The target is arsenate reductase from Glaciimonas.

Target sequence: MITIYHHSRCTVSREALTLLDQLCARENLLLEILDYHQLLLTAPILSDLQKKLGLPMREMIRYHDPKYIRLKLSKADDAGLFQAIVKHPRLLQRPIVIYQNRAIIAYPAELIEPWFYQSRTQ

Starting nanobody, numbered sequentially along the chain: QVQLVESGGGLVQAGGSLRLSCAASRSVLSLYDIGWYRQAPGKQRELVADIDTNGVTEYADSVKGRFTIARDNAKNTAYLQMNSLKPEDTAVYYCNAILDGDPPIELWGQGTQVTVSS

The predicted pose of the binder on its target:
Amino acid sequence: MITIYHHSRCTVSREALTLLDQLCARENLLLEILDYHQLLLTAPILSDLQKKLGLPMREMIRYHDPKYIRLKLSKADDAGLFQAIVKHPRLLQRPIVIYQNRAIIAYPAELIEPWFYQSRTQ
Amino acid sequence: QVQLVESGGGLVQAGGSLRLSCAASRSVLSLYDIGWYRQAPGKQRELVADIDTNGVTEYADSVKGRFTIARDNAKNTAYLQMNSLKPEDTAVYYCNAILDGDPPIELWGQGTQVTVSS
Repeated sequence: MITIYHHSRCTVSREALTLLDQLCARENLLLEILDYHQLLLTAPILSDLQKKLGLPMREMIRYHDPKYIRLKLSKADDAGLFQAIVKHPRLLQRPIVIYQNRAIIAYPAELIEPWFYQSRTQ
Repeated sequence: QVQLVESGGGLVQAGGSLRLSCAASRSVLSLYDIGWYRQAPGKQRELVADIDTNGVTEYADSVKGRFTIARDNAKNTAYLQMNSLKPEDTAVYYCNAILDGDPPIELWGQGTQVTVSS
């Protein structure tokens, strides 16, 4: 099963969804779509995403978002960024694609296929 | 096109209260994160309060405990309740709204003057 964190008002996320529909059909996999509008992002969920991504929080945050600027997050440490994303899930970069114990920020969406086929083990 | 109109500003004595309102021209404000900013003469515009689509709030340290941001999605309006006003709160107050997306859509009101006399 592949899981995508999807935002319908994001062009890259819509492109990723289209690519994943095709990929899942070819590979006989189920696709789970998590709606970003209804997303309840808890601290355990975010910690698990970070582990699967292998990225520091500053590489998982949407630094172009007006809320990033308003909250002065350029000055925050990793713990501050973590808490800001939990409080304001819109700050989490998207789309995120998850397969087994691996994840990728699919920005741009064309990163999905090389990432999926390159390795399916830890 | 969505437009924001602020109201409720005016002159008030120190220690007094005012309630600012921000009305949107279309019934879509529920989709926006809403913020209040202020700008005093000779100073940069600063965030005062923010409320997201889920009702989660942020406040500047200078207003915590005195100001409350709220939204009424049914009336397509947001409010800033300002209590225990100080002369230092004197500024033009602006409503701001952001629709999440790529790119995000950001809207600004024209501003309303708040003057706090000693």

Nothing here is measured in a lab: every structure is predicted, and each effect is judged by a computed score for the interface.

## Candidate 1: positions 57, 98 and 101

What happens when the binder takes Thr57Ser in CDR2, with Ile98Arg and Gly101Tyr in CDR3?

Result: The candidate is far inferior to the starting design by the score, and has no reliable pose. Originally, Thr57 makes a backbone hydrogen bond to target Lys87, Ile98 rests against target Pro66 and Arg70, and Gly101's backbone bonds to target Arg62 and Arg94. Arg98 may be repelled by this positive surface, but no swap can be singled out.

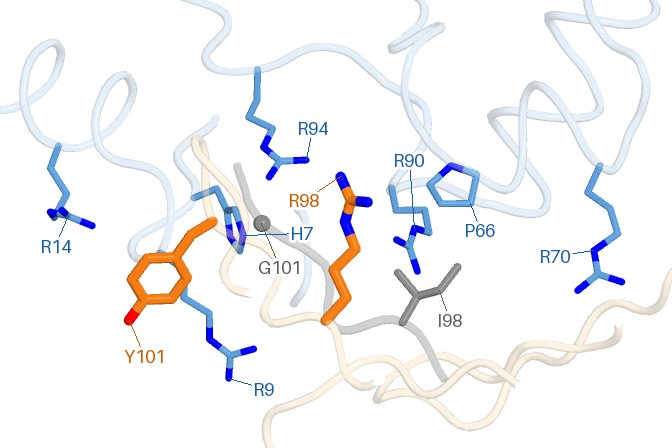
Gly101Tyr and Ile98Arg near target Arg9, Pro66 and Arg70, with old side chains gray, new ones orange and target residues blue. Throughout, dashed lines are the polar contacts of just the one model drawn; the discussion ignores those that don't recur across predictions.

## Candidate 2: positions 50, 56 and 104

How do Asp50Glu and Val56Ala in CDR2 fare with Pro104Ala in CDR3?

Result: By the score they are far inferior, leaving the binder's placement uncertain. In the incumbent, still the starting design, Asp50 forms salt bridges with target Lys67 and Arg70, while Val56 and Pro104 lean on target Lys87 and Pro66. Lengthening the acid while trimming two nonpolar contacts plausibly spoils the fit.

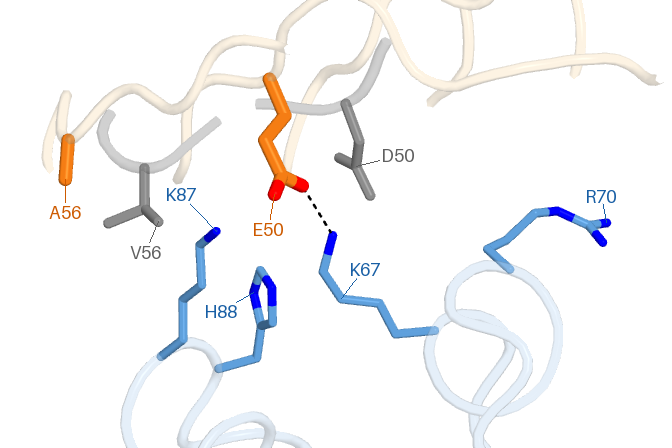
Asp50Glu and Val56Ala near target Lys67, Arg70 and Lys87.

## Candidate 3: position 33

What does Asp33Gln do in CDR1?

Result: This one swap is far inferior by the score, with no dependable pose. Asp33 pairs with two positive target residues, Lys67 and Arg90. Glutamine is longer and neutral, so it cannot replace those salt bridges, which appear to anchor the binder.

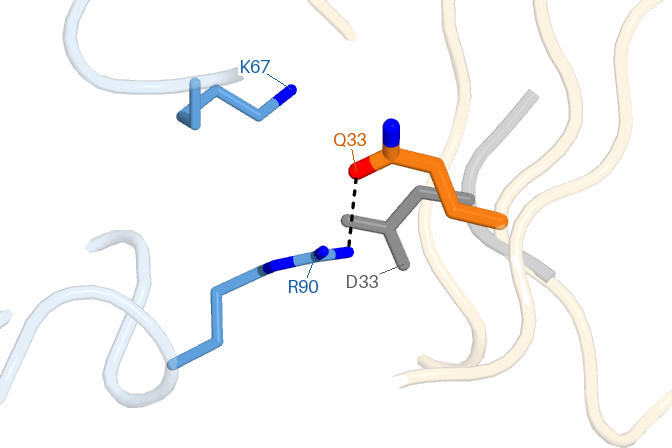
Asp33Gln beside target Lys67 and Arg90.

## Candidate 4: position 100

And the same exchange in CDR3, Asp100Gln?

Result: The score rates it far inferior, and no trustworthy pose emerges. Asp100 forms salt bridges with target Arg90 and Arg94, hydrogen-bonds to target His7 and makes a backbone bond to target Arg9. Although target Asp65 is close, the surrounding arginines seem to favor a short acid.

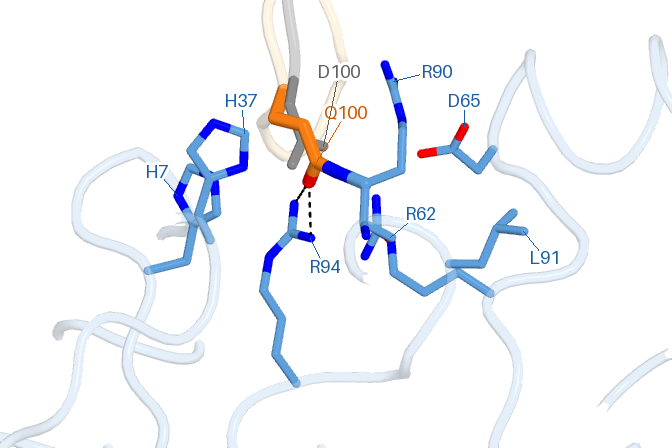
Asp100Gln among target His7, Asp65, Arg90 and Arg94.

## Candidate 5: positions 28, 56 and 101

What follows from Val28Thr, Val56Thr and Gly101Phe, one swap in each CDR?

Result: The candidate is about level by the score, so the incumbent stays. Position 28 makes no lasting contact either way, and Thr56 touches target Lys87 as valine does. Phe101 gives up backbone bonds to target Arg62 and Arg94 but lies against target Arg9. Binder Ile98 gains contact with target Arg90 as Asp100 loses its salt bridge there, so gains and losses may cancel.

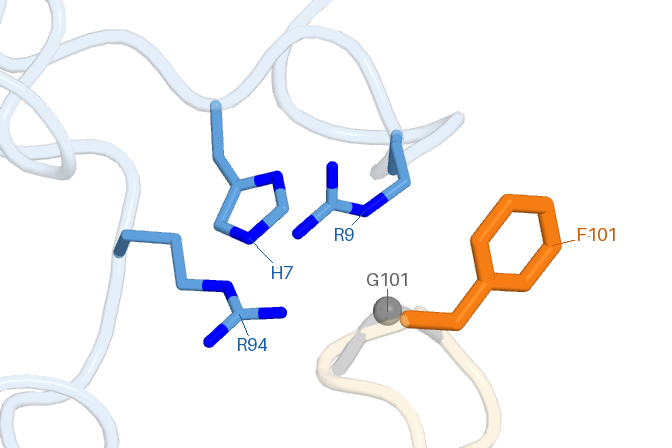
Gly101Phe near target His7, Arg9 and Arg94.

## Candidate 6: positions 50 and 99

How does the binder respond to Asp50Glu with Leu99Glu in CDR3?

Result: The pair is inferior by the score. Glu50 keeps the salt bridge to target Lys67 but loses the one to Arg70. Glu99 abandons leucine's packing against target Arg9 and only grazes Arg90, while binder Val56 and Thr57 lose touch with target Lys87. Even on a positive surface, an added acid probably needs a well-placed partner.

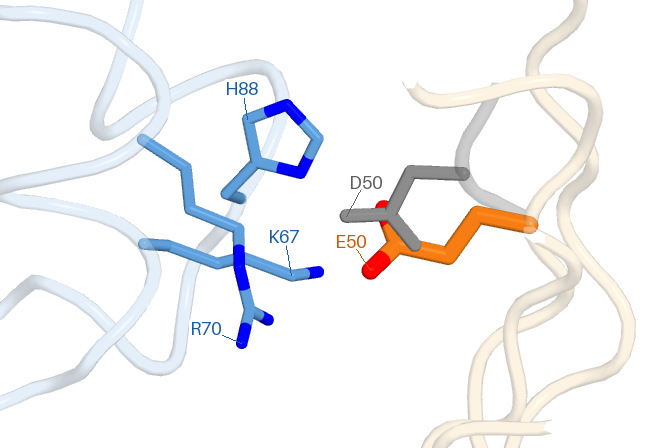
Asp50Glu near target Lys67, Arg70 and His88.

## Candidate 7: positions 52 and 56

What comes of Asp52Asn and Val56Ile, both in CDR2?

Result: This candidate is superior by the score and becomes the incumbent. Asp52 only brushes target Lys67, Lys87 and His88, whereas Asn52 hydrogen-bonds to the Lys87 backbone. An amide can donate a bond to a backbone carbonyl, which a charged aspartate cannot. Ile56 touches Lys87 only lightly, and binder Ile98 gains packing and a backbone bond with target Arg90. The new amide bond is a plausible cause, though the swaps come together.

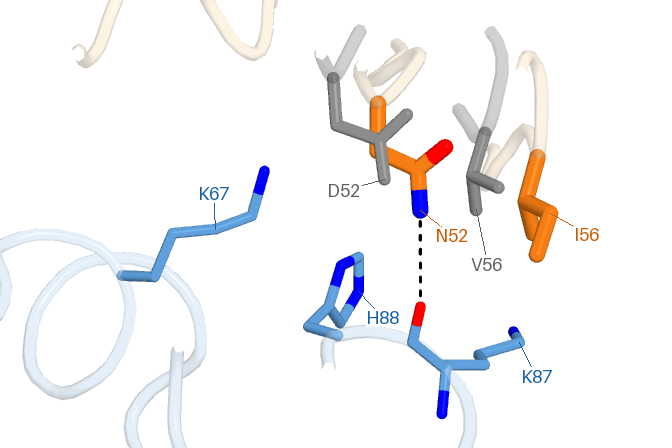
Asp52Asn and Val56Ile beside target Lys67, Lys87 and His88.

## Candidate 8: positions 99 and 102

Where do Leu99Asp and Asp102Tyr, both in CDR3, leave the design?

Result: They leave it inferior to the incumbent by the score. Asp99 trades packing against target Arg9 for a backbone bond to Arg90. Tyr102 still touches target Cys10 and adds packing and a hydrogen bond with target Tyr107, but loses aspartate's backbone bond to Arg9. The new contacts apparently do not repay the old.

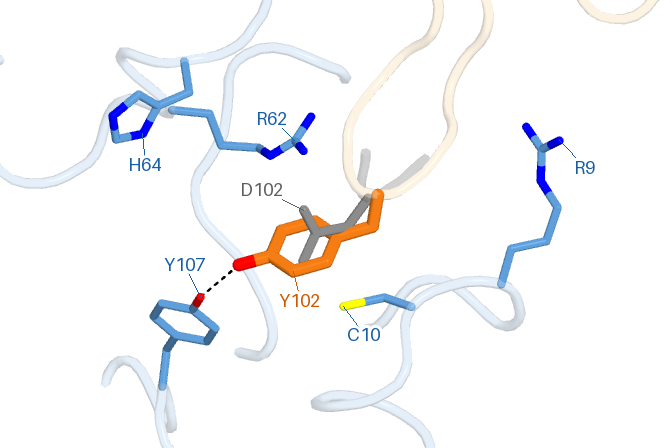
Asp102Tyr near target Arg9, Cys10 and Tyr107.

## Candidate 9: position 101

What is the effect of Gly101Arg alone?

Result: By the score there is little difference, and the swap is not kept. Arg101 retains glycine's backbone bond to target Arg62 and lies along target Arg9. Binder Asp102 gains salt bridges with target Arg62 and Arg94 but loses its backbone bond to Arg9. Position 101 evidently has room for a long side chain, even a positive one.

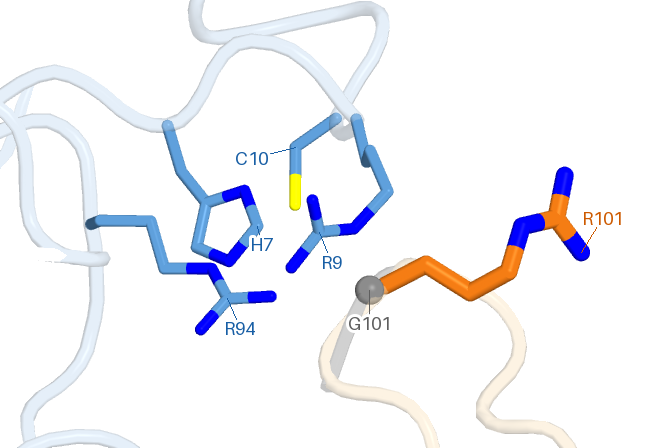
Gly101Arg near target Arg9, Cys10 and Arg94.

## Candidate 10: positions 52, 58 and 106

How do Asn52Gln and Glu58Asn in CDR2 combine with Glu106Trp in CDR3?

Result: Far inferior by the score, the candidate has no credible pose. In the incumbent, Asn52 bonds to the backbone of target Lys87, Glu58 forms a salt bridge with Lys87 and a hydrogen bond with target His88, and Glu106 pairs with target Arg70. Altered reach, lost charge or tryptophan's bulk could each contribute.

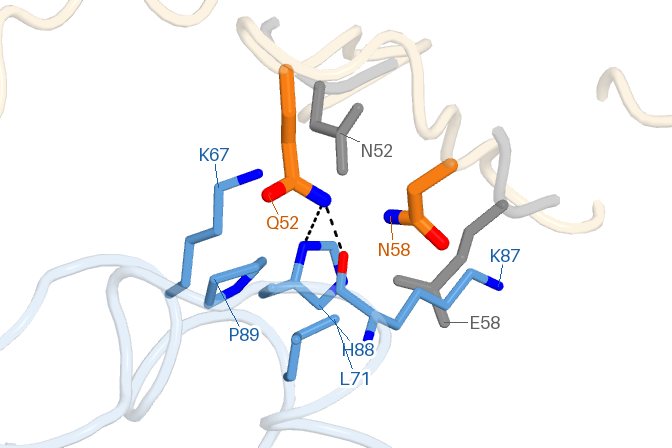
Asn52Gln and Glu58Asn near target Leu71, Lys87 and His88.

## Candidate 11: position 52

What about Asn52Ser by itself?

Result: Serine is inferior by the score. The hydrogen bond to the backbone of target Lys87 disappears, and Ser52 makes no consistent contact, although binder Glu58 regains packing against target Leu71. Serine can donate a hydrogen bond but is probably too short, which supports a real role for asparagine.

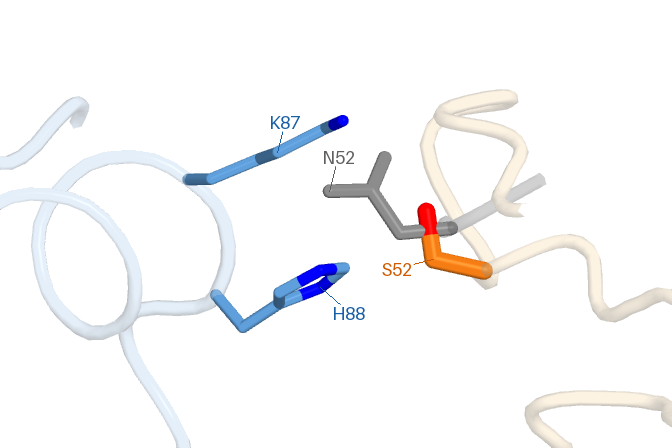
Asn52Ser beside target Lys87 and His88.

## Candidate 12: position 100

How does Asp100Trp compare with the incumbent?

Result: It proves far inferior by the score, and the complex cannot be placed with confidence. A large neutral ring cannot reproduce aspartate's salt bridge with target Arg94, and may crowd target His7 and Arg90. As with glutamine, both the charge and the compact shape are gone.

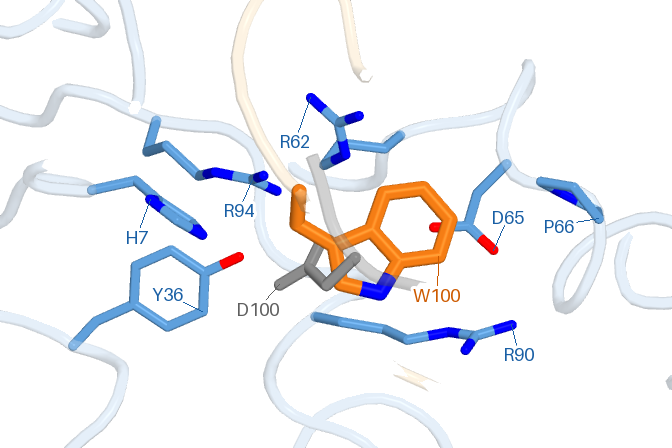
Asp100Trp among target His7, Arg62, Arg90 and Arg94.

## Candidate 13: positions 50, 98 and 99

What do Asp50Ser, Ile98Thr and Leu99Phe do together?

Result: The score places them far below the incumbent. Ser50 loses the salt bridge to target Lys67 and finds no stable partner. Thr98 still touches target Pro66 and hydrogen-bonds to Arg90, but no longer packs against that arginine; Phe99 meets target Arg9 as leucine does. Binder Asn52 and Asp102 also lose their bonds to the target's backbone. The missing acid is a likely contributor, though it is not tested alone.

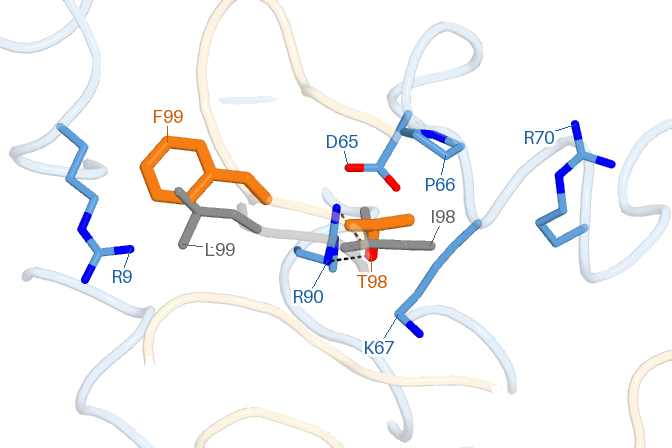
Ile98Thr and Leu99Phe near target Arg9, Pro66 and Arg90.

## Candidate 14: position 106

What happens with Glu106Gln in CDR3?

Result: Glutamine is superior by the score, giving a new incumbent. Glu106 touches target Pro66 and forms a salt bridge with Arg70, while Gln106 hardly reaches either. Instead, target Arg70 pairs with binder Asp50 and packs against framework Leu47. Removing a competing acid may free the arginine to settle into a better position.

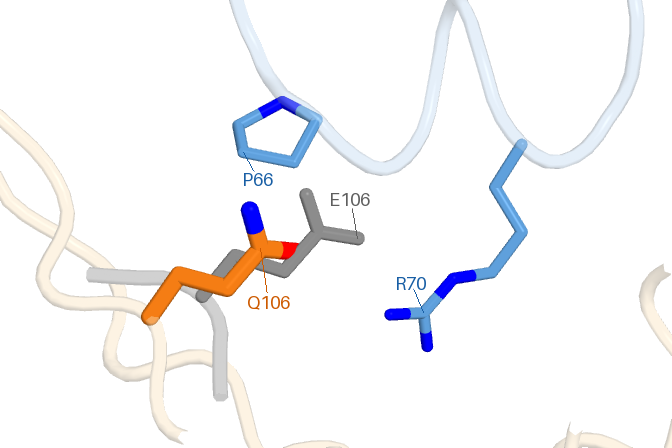
Glu106Gln near target Pro66 and Arg70.

## Candidate 15: position 102

How does Asp102Leu fare?

Result: By the score, leucine is far inferior. It packs against target Cys10 and Tyr107, but forfeits aspartate's salt bridges with target Arg62 and Arg94 and its backbone bond to Arg9. Binder Gly101 also loses its bond to Arg94. Together with the earlier tyrosine candidate, this suggests that packing is a poor substitute for an acid here.

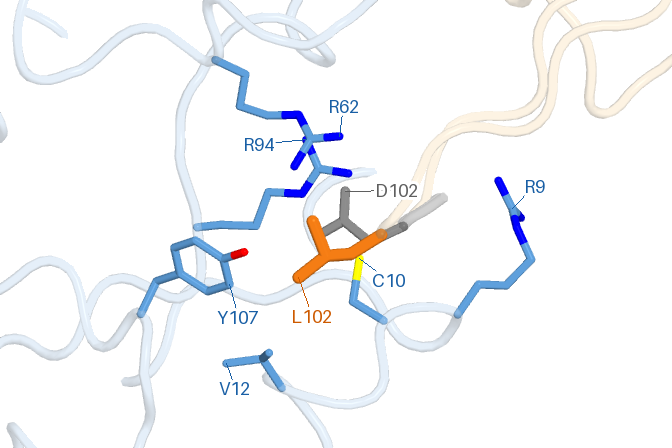
Asp102Leu near target Cys10, Arg62, Arg94 and Tyr107.

## Candidate 16: positions 96 and 100

What follows from Asn96Gly and Asp100His in CDR3?

Result: The two are far inferior by the score and yield no reliable pose. Glycine lacks the side chain with which Asn96 can hydrogen-bond to target Arg70, and histidine cannot supply Asp100's negative charge to target Arg94. Earlier swaps at 100 lose the pose on their own, so the cost of Gly96 remains unknown.

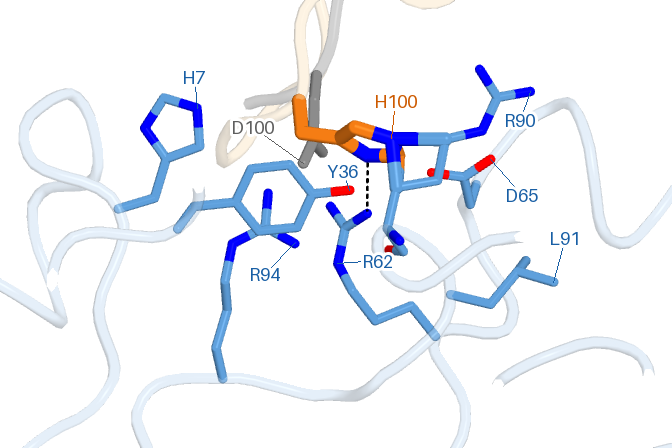
Asp100His among target His7, Asp65, Arg90 and Arg94.

## Candidate 17: position 53

What does Thr53Pro do in CDR2?

Result: The score is essentially unchanged, and the incumbent stands. Neither threonine nor proline makes sustained contact with the target. Proline restricts the backbone, but the loop seems to tolerate that here.

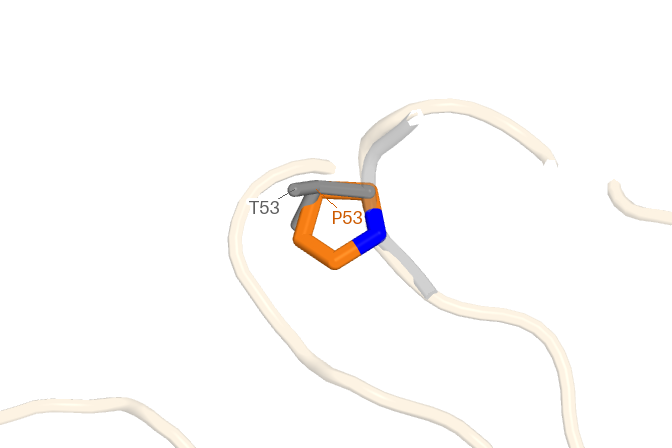
Thr53Pro, with no target residue close enough to be drawn.

## Candidate 18: positions 28, 101 and 105

How does Val28Thr in CDR1 fare with Gly101Arg and Ile105Lys in CDR3?

Result: The combination is superior by the score, and all three swaps are kept. Positions 28 and 105 make no steady target contact before or after. Arg101 exchanges glycine's backbone bonds to target Arg62 and Arg94 for packing against Arg9. Binder Ile98 gains contact with target Lys67, and Leu99 and Asp100 add backbone bonds to target Arg90 and His7, respectively. CDR3 may sit more snugly, but the contacts do not reveal which swap is responsible.

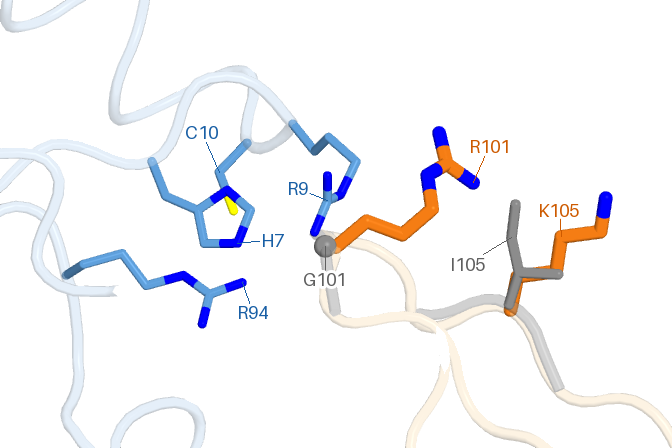
Gly101Arg and Ile105Lys, with target His7, Arg9, Cys10 and Arg94.

## What the target wants

The best design carries Val28Thr, Asp52Asn, Val56Ile, Gly101Arg, Ile105Lys and Glu106Gln. It is far superior to the start by the score, with a confidently predicted interface.

Final sequence: QVQLVESGGGLVQAGGSLRLSCAASRSTLSLYDIGWYRQAPGKQRELVADINTNGITEYADSVKGRFTIARDNAKNTAYLQMNSLKPEDTAVYYCNAILDRDPPKQLWGQGTQVTVSS

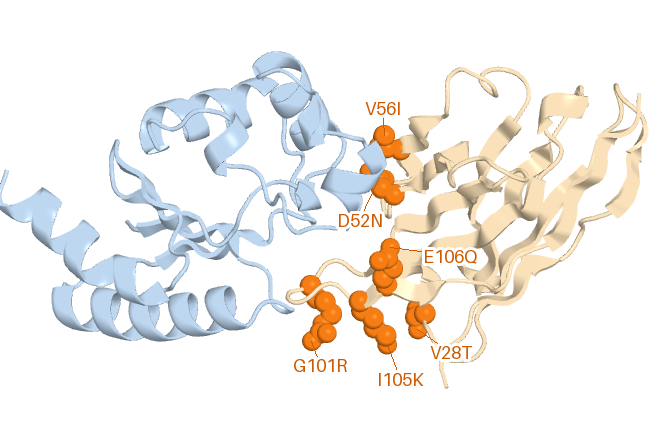
The whole final complex, with the target pale blue, the binder pale orange and side chains that differ from the start as orange spheres.

The predictions favor short acids placed precisely against the target's positive residues. Single swaps give the clearest evidence for binder Asp33 at target Lys67 and Arg90, Asp100 at Arg94, and Asp102 at Arg62 and Arg94. Binder Asp50, facing target Lys67 and Arg70, and Glu58, facing target Lys87 and His88, also look worth keeping, though they change only alongside other residues.

Elsewhere, neutral side chains are favored: Asn52 to reach the target's Lys87 backbone, and Gln106 to leave target Arg70 to binder Asp50, Tyr37 and Leu47. Nonpolar Ile98, Leu99 and Pro104 supply packing against target Pro66, Arg9 and Arg90, while positions 28, 53 and 101 appear tolerant.

The predictions argue against removing the anchoring acids, shortening Asn52 or putting an acid at 99. Negative charge seems to help only where it has a well-positioned partner on the target.